# A minibinder against a DUF2170 family protein

Target, a DUF2170 family protein: MPSPNWTPSTLYDALASGVSVSSFAFDVTLLDQQDAIRVVLPAMGDLKIYIAVVNDVVVVDSALVPAEAVSDAQAFNAAVLSSRSLFPLSAIGLETDADGTGHYVMYGSLHAGSDLATVLTEIFTLATNVQTAAATFQSFFKQQDSL

Starting binder: MSIEDKYLEFLRELFGPEKVDKSYKKAKKLIKEEDIPEKYFMGLLMIFLLNGINLDEKTIKKIKKIIKKFK

Predicted complex (target, then binder):
Amino acid sequence: MPSPNWTPSTLYDALASGVSVSSFAFDVTLLDQQDAIRVVLPAMGDLKIYIAVVNDVVVVDSALVPAEAVSDAQAFNAAVLSSRSLFPLSAIGLETDADGTGHYVMYGSLHAGSDLATVLTEIFTLATNVQTAAATFQSFFKQQDSL
Amino acid sequence: MSIEDKYLEFLRELFGPEKVDKSYKKAKKLIKEEDIPEKYFMGLLMIFLLNGINLDEKTIKKIKKIIKKFK
Repeated sequence: MPSPNWTPSTLYDALASGVSVSSFAFDVTLLDQQDAIRVVLPAMGDLKIYIAVVNDVVVVDSALVPAEAVSDAQAFNAAVLSSRSLFPLSAIGLETDADGTGHYVMYGSLHAGSDLATVLTEIFTLATNVQTAAATFQSFFKQQDSL
Repeated sequence: MSIEDKYLEFLRELFGPEKVDKSYKKAKKLIKEEDIPEKYFMGLLMIFLLNGINLDEKTIKKIKKIIKKFK
């Protein structure tokens, strides 16, 4: 008998139960208006990971960099496309909001029948990949003081 | 305990200590042998963790080429 698919509320309940026993701090919030879950990782600079359950798909998503912070978009896009083997279980995409403002995100998708351990693996793999992507592509980001 | 150490301990809970420790050794060895910047350590750890320690030489070469491109 296959497991029931996640809904936003059942996935939230499972993740919230994990918070109370986890050795690494993370905060989980159910965002009522969006039927979305927000995970915050305080030790990773308050990194925010958003989880949506749409039909049979769990989508896990995190912001990488605003498009306006990238100094050469064409070169950056080429670098992203040619570097996918650095980011297992995740992809980088460009989202555009209603006013035309772009933001690069990292994301991954799972079938909603995936067990909790698989969902946790996706969440924390994405968190690690965001850190790696920021480090890998930092030369494309508009001027920072020397490191 | 550093933030990296706390996260490594959490990964041990999630994936099991043996997998994480083997992947840790593989990633540190690769960084040292190939003179890869330490900022790539956690990413390499995750690559070995998810693909296993038997990641083939072609894939490792590809990853090294990408990292060297963006030093």

All structures and binding effects described here are computed predictions, and none has been measured.

## Binder helices 3 and 4

The first step combines I47->V and K69->G, and the pair pushes predicted binding sharply downward. In the starting design, which serves as the reference, I47 rests on target L86 and P88, while K69 only grazes target S82. The variant cannot be placed with confidence. Valine shortens a nonpolar contact and glycine can loosen a helix, so either may be responsible.

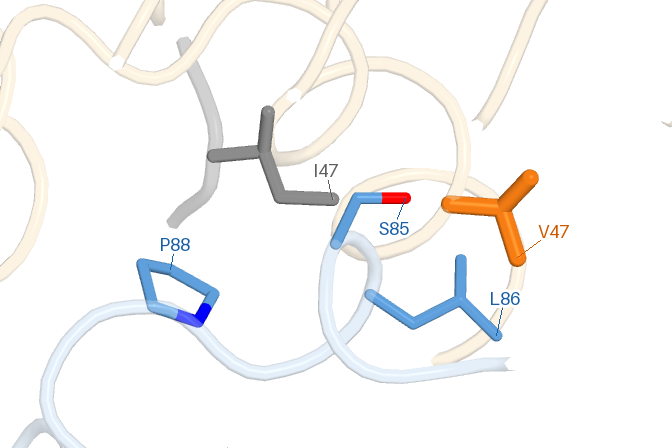
I47->V overlaid on the earlier pose near target S85, L86 and P88, with the old side chain gray, the new one orange and target residues blue. Dashes in these pictures mark polar contacts in a single prediction; the text follows the consensus of the predictions, so the two can differ.

The model suggests that M46->Q leaves affinity far lower than before. Binder M46 lies against target T125 and T128, and no reliable pose emerges with glutamine. The two side chains are similar in length, so the likely problem is burying an amide where a nonpolar group fits.

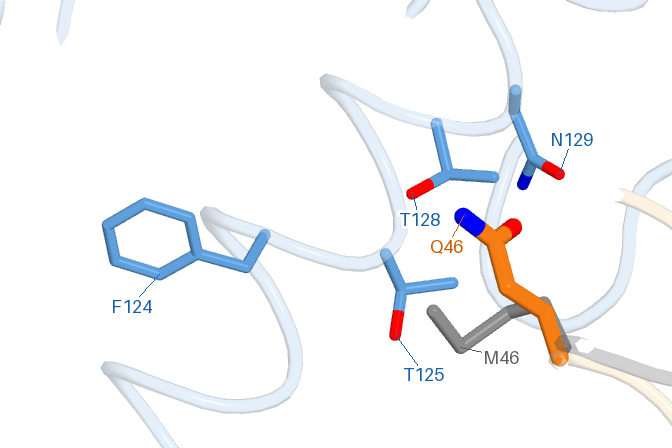
M46->Q overlaid on the earlier pose, with target F124, T125, T128 and N129.

With K69->T in place, the binder is predicted to underperform the reference. The lysine hardly reaches target S82, so that contact does little to explain the loss or the variant's uncertain pose. Threonine's weaker preference for helices may contribute.

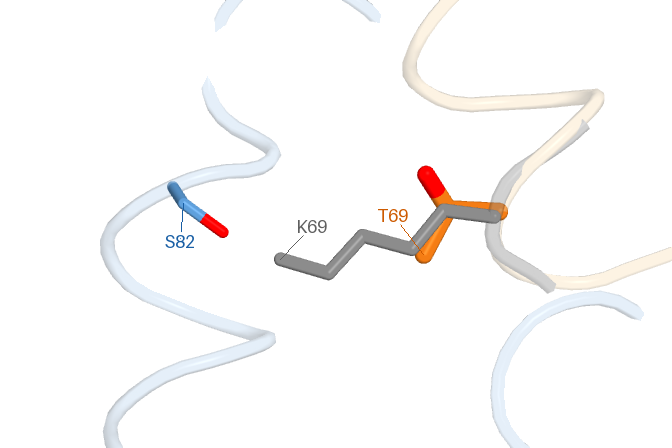
K69->T beside target S82.

## Helix 1 and the aromatic contact on helix 4

As a result of F15->H, predicted affinity is gained, and the variant becomes the reference. Both rings lie against target T121. Binder L14 adds contacts with target A117 and T121, while binder Y40 leaves target T136. Histidine plausibly suits a threonine neighbor because it keeps a flat packing surface while offering polar atoms to the hydroxyl.

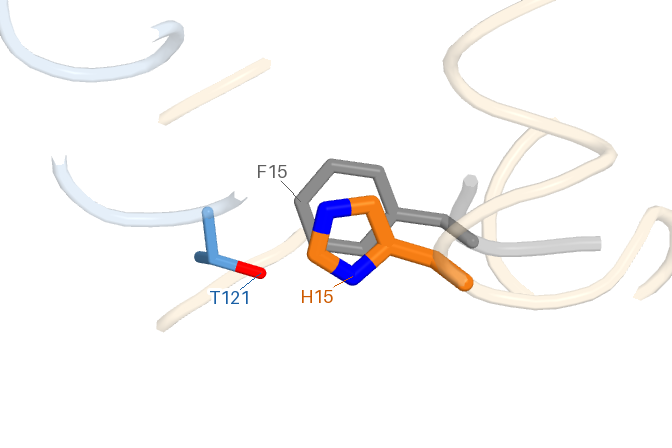
F15->H beside target T121.

If K39->G and F70->L go ahead, the reference is expected to be much the better binder. Binder K39 touches target A135, and F70 sits among target A79, T136, F137 and F140. The variant has no dependable pose. Losing a ring from that aromatic neighborhood could be costly, but the glycine may share the blame.

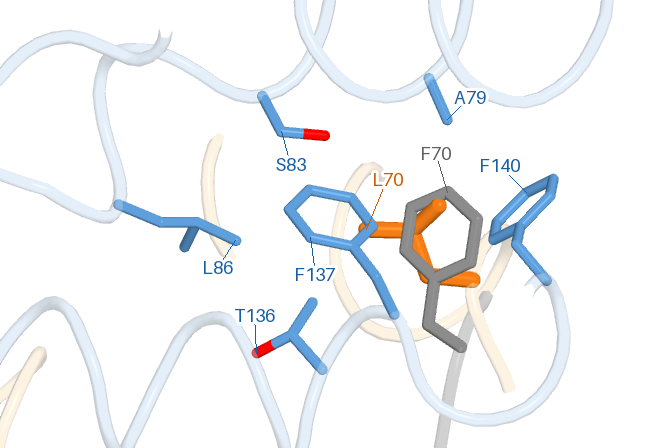
F70->L among target A79, S83, L86, T136, F137 and F140.

If Y7->Q is made, binding is predicted to improve, and this substitution is carried forward. The tyrosine contacts target F24, M44 and F124, with hydrogen bonds to T128 and the F124 backbone. Glutamine keeps only the packing on F24 and F124. However, binder F10 now reaches target S22 and F26, and binder L11 reaches target F124. A slimmer side chain may let its neighbors settle closer, outweighing the lost hydrogen bonds.

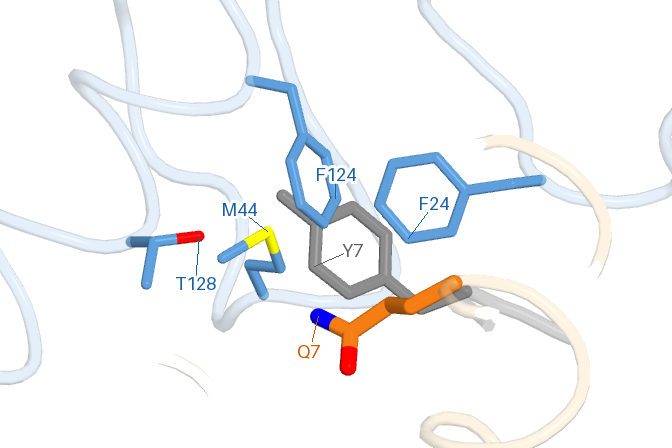
Y7->Q with target F24, M44, F124 and T128.

Together, H15->N and F70->V push predicted binding far downward. In the current reference, H15 both packs against target T121 and forms a hydrogen bond to it, while F70 still meets target A79, T136, F137 and F140. Both rings are removed at once and the pose becomes uncertain, so their contributions cannot be separated.

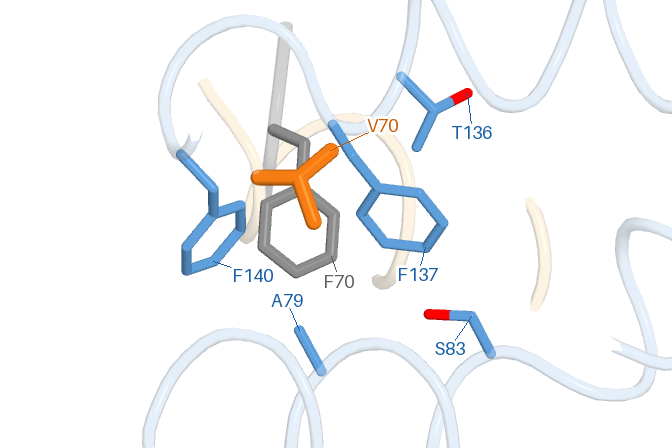
F70->V with target A79, S83, T136, F137 and F140.

The model suggests that H15->T leaves affinity much lower than before. Threonine only brushes target T121, giving up histidine's hydrogen bond and close packing. Binder Y40 also loses a hydrogen bond to target T136, and binder M42 parts from target T128. Polarity alone seems insufficient at position 15 without the reach of a ring.

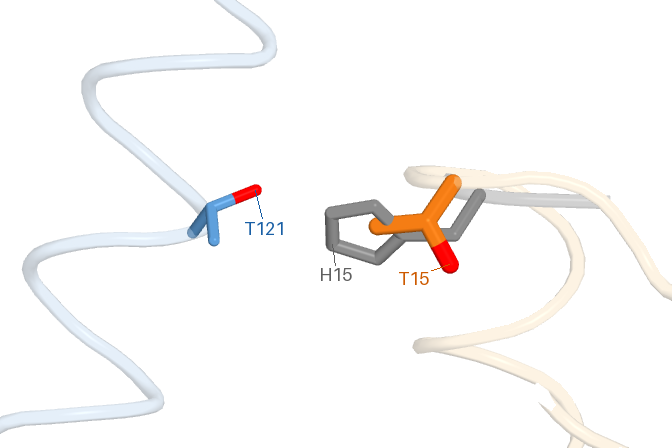
H15->T beside target T121.

With F70->M in place, the binder is predicted to fall far short of the reference. Methionine retains target A79, T136 and F137 but misses F140, and the hydrogen bond from binder Y40 to target T136 disappears. This substitution isolates position 70, and it suggests that a flexible nonpolar chain cannot replace a broad ring next to the target's phenylalanines.

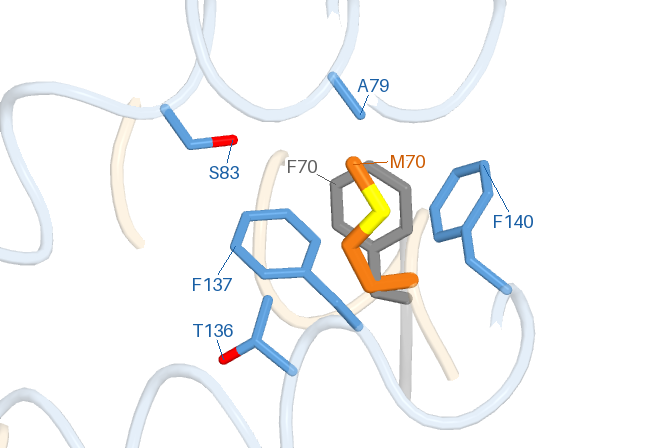
F70->M with target A79, S83, T136, F137 and F140.

As a result of I63->A and F70->Y, much predicted affinity is lost. Binder I63 lies on target S85 and F70 occupies its largely nonpolar site, whereas the variant finds no convincing pose. Tyrosine keeps the ring but adds a hydroxyl that may not fit, and alanine removes packing surface. Either could account for the result.

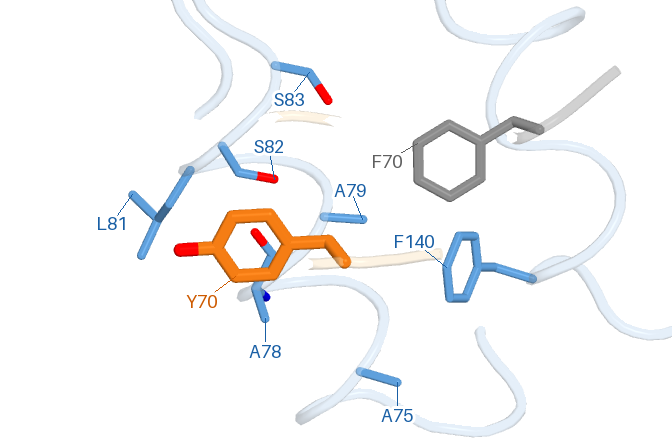
F70->Y overlaid on the earlier pose, near target A79, S82, S83 and F140.

## Along the target helix from A117 to A135

If L14->N goes ahead, the reference is expected to bind far better than the variant. Binder L14 covers target A117 and L120, and with asparagine the pose is unresolved. Neither target side chain can form a hydrogen bond with an amide, which probably explains the preference for leucine.

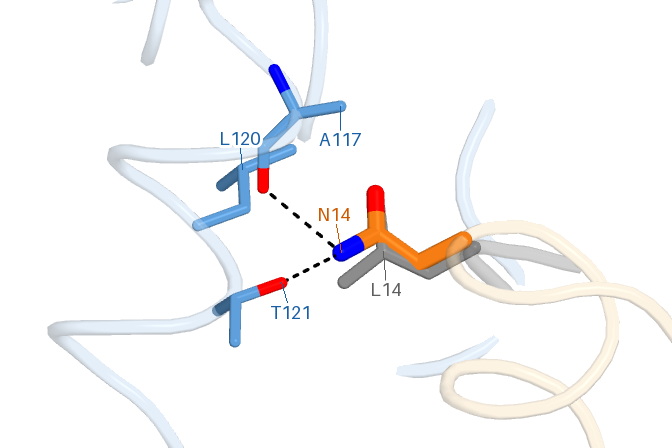
L14->N with target A117, L120 and T121.

If M46->I and L50->V are made, modelled binding improves, and both enter the reference. Isoleucine keeps methionine's contacts with target F124, T125 and T128. Valine holds on to target P88 and L89 but gives up leucine's contact with T125. No new contact explains the gain. Compact, branched side chains may fit more snugly here, though neither substitution can be credited alone.

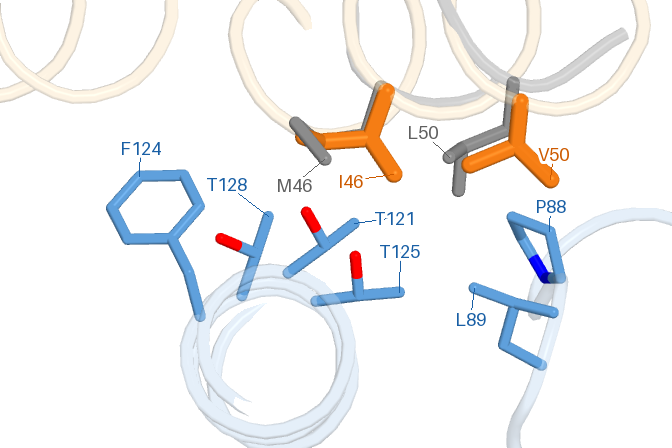
M46->I and L50->V with target P88, L89, F124, T125 and T128.

Basically, K39->I moves predicted binding neither up nor down, and the reference keeps its lysine. That lysine rests on target A135, whereas isoleucine only skims T132 and A135. Binder Y40 gains a contact with target L86. Position 39 seems too peripheral for a more hydrophobic side chain to pay off.

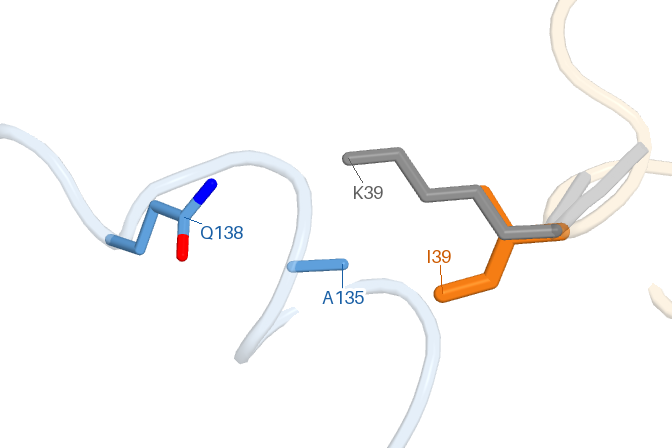
K39->I near target A135 and Q138.

The model suggests that L11->I leaves affinity far lower than before. Both isomers touch target F124, but binder Y40 loses its hydrogen bond to target T136 and binder M42 loses target T128. Branching closer to the backbone may shift how helix 1 sits against helix 3, with effects some distance from the substitution.

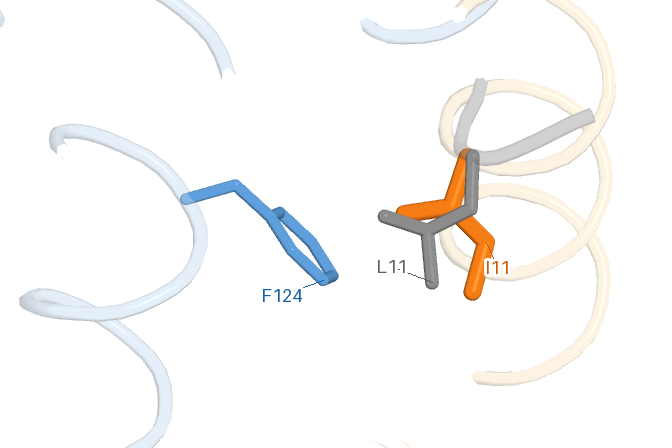
L11->I beside target F124.

With Q7->L and I46->M in place, the binder is predicted to bind much more weakly than the reference. Leucine keeps target F24 and methionine keeps target T125 and T128, but both lose target F124, as does binder L11. Binder F10 and K39 also leave target F26 and A135, respectively. New contacts from binder K6 to target F24 and binder L14 to target T121 apparently do not compensate. The shared retreat from F124 suggests that it is an important partner, without showing which substitution does the harm.

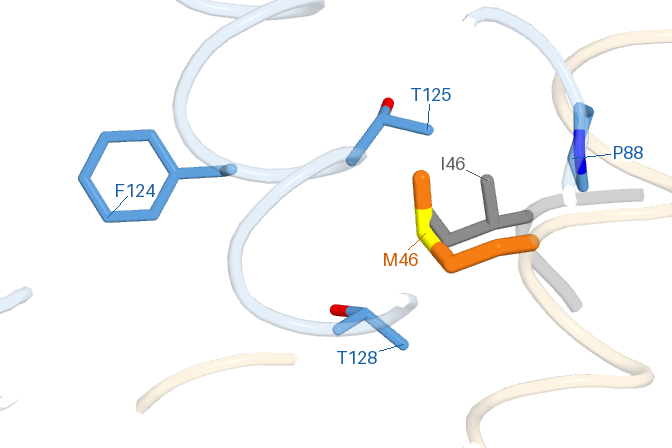
I46->M with target P88, F124, T125 and T128.

## The target loops and neighboring helices

As a result of E13->T and H15->N, predicted affinity drops steeply. Binder E13 forms a hydrogen bond to target S23, while the shorter threonine has no lasting contact. Asparagine preserves the hydrogen bond to target T121 but lacks histidine's packing. Binder Y40 and M42 again lose their links to target T136 and T128. Keeping one hydrogen bond at position 15 does not rescue the pair.

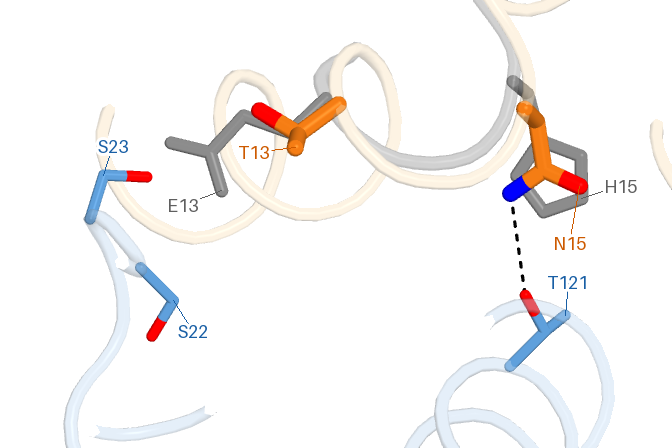
E13->T and H15->N with target S22, S23 and T121.

If K6->Q and G43->P go ahead, the reference is expected to be outperformed, and the variant takes its place. Binder K6 only grazes target S23 and F24, whereas glutamine settles against F24. Proline turns glycine's marginal contact with target T128 and T132 into packing, although binder K39 leaves target A135. Proline often disrupts helices, but near the start of helix 3 its ring may fill a gap at little cost. The credit belongs to the pair.

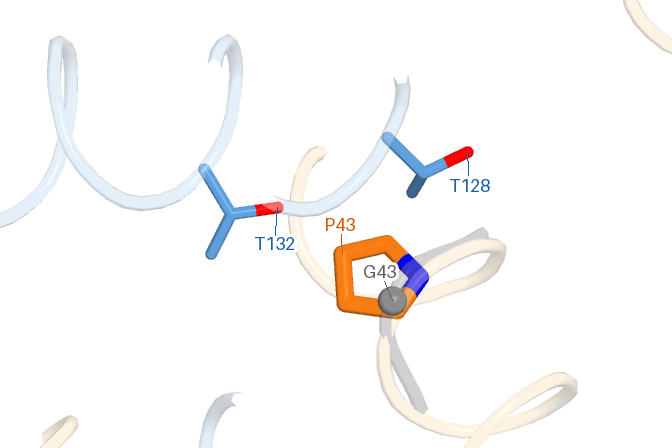
G43->P against target T128 and T132.

If K62->E is made, predicted binding stays about the same, and the substitution is not kept. The lysine scarcely meets target S85, while glutamate packs against it and forms a hydrogen bond. At an exposed edge, such a bond may merely replace one with water.

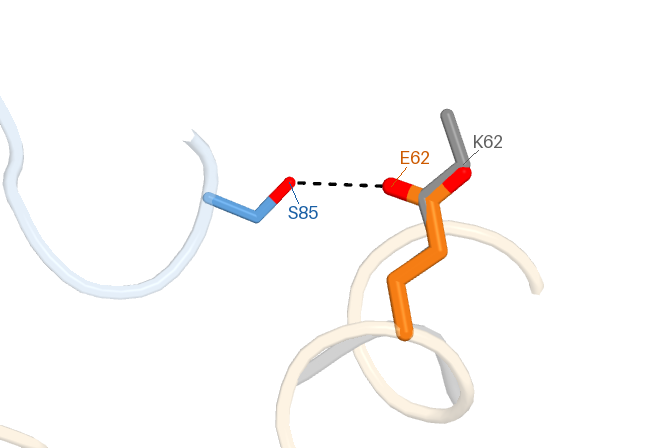
K62->E beside target S85.

Together, K39->I and I47->H push predicted binding downward. Position 39 trades a faint contact with target A135 for a hydrogen bond from its backbone to target T132. Histidine keeps target P88 and bonds to the S85 backbone, but loses I47's packing on target L86. Binder I46 takes over from V50 on target P88, and binder K69 bonds to target S82. Since K39->I was neutral in an earlier reference, suspicion falls on the polar ring at position 47.

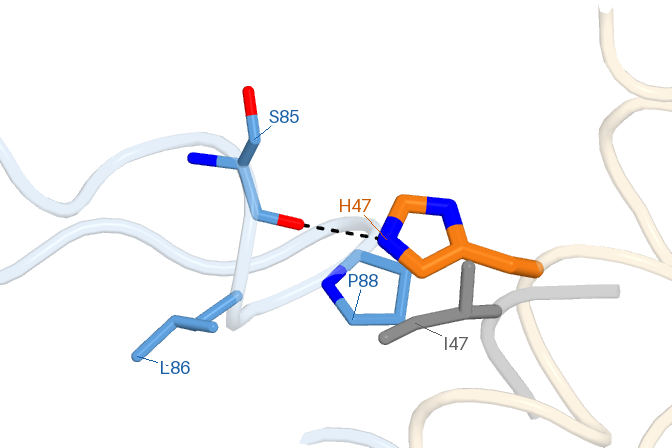
I47->H with target S85, L86 and P88.

## What the target asks of a binder

The best design carries K6->Q, Y7->Q, F15->H, G43->P, M46->I and L50->V. It is predicted to bind far better than the starting design, with a confidently modelled interface.

Final binder: MSIEDQQLEFLRELHGPEKVDKSYKKAKKLIKEEDIPEKYFMPLLIIFLVNGINLDEKTIKKIKKIIKKFK

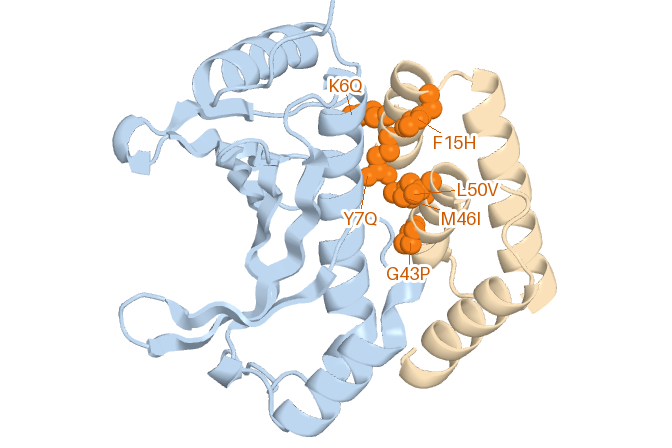
The whole final complex, with the target pale blue, the binder pale orange and side chains that differ from the start as orange spheres.

On binder helix 1, the predictions favor close packing around target F24, L120 and F124, supplied by F10, L11 and L14, with glutamine preferred to tyrosine at position 7. Histidine at position 15 offers target T121 both a ring and a hydrogen bond, and binder E13 reaches target S23.

On helix 3, they favor compact nonpolar side chains: P43 and I46 along the target's threonine-rich helix, and I47 and V50 over target L86, P88 and L89. Much of that support comes from paired substitutions. The hydrogen bond from binder Y40 to target T136 is missing in several weaker variants. On helix 4, they favor phenylalanine at position 70, beside target F137 and F140.

The predictions argue against amides at binder positions 14 and 46, isoleucine at 11, threonine at 15 or 69, and methionine at 70. Substitutions at edge positions 39 and 62 bring no predicted benefit, and added hydrogen bonds appear to count for less than well-fitted packing.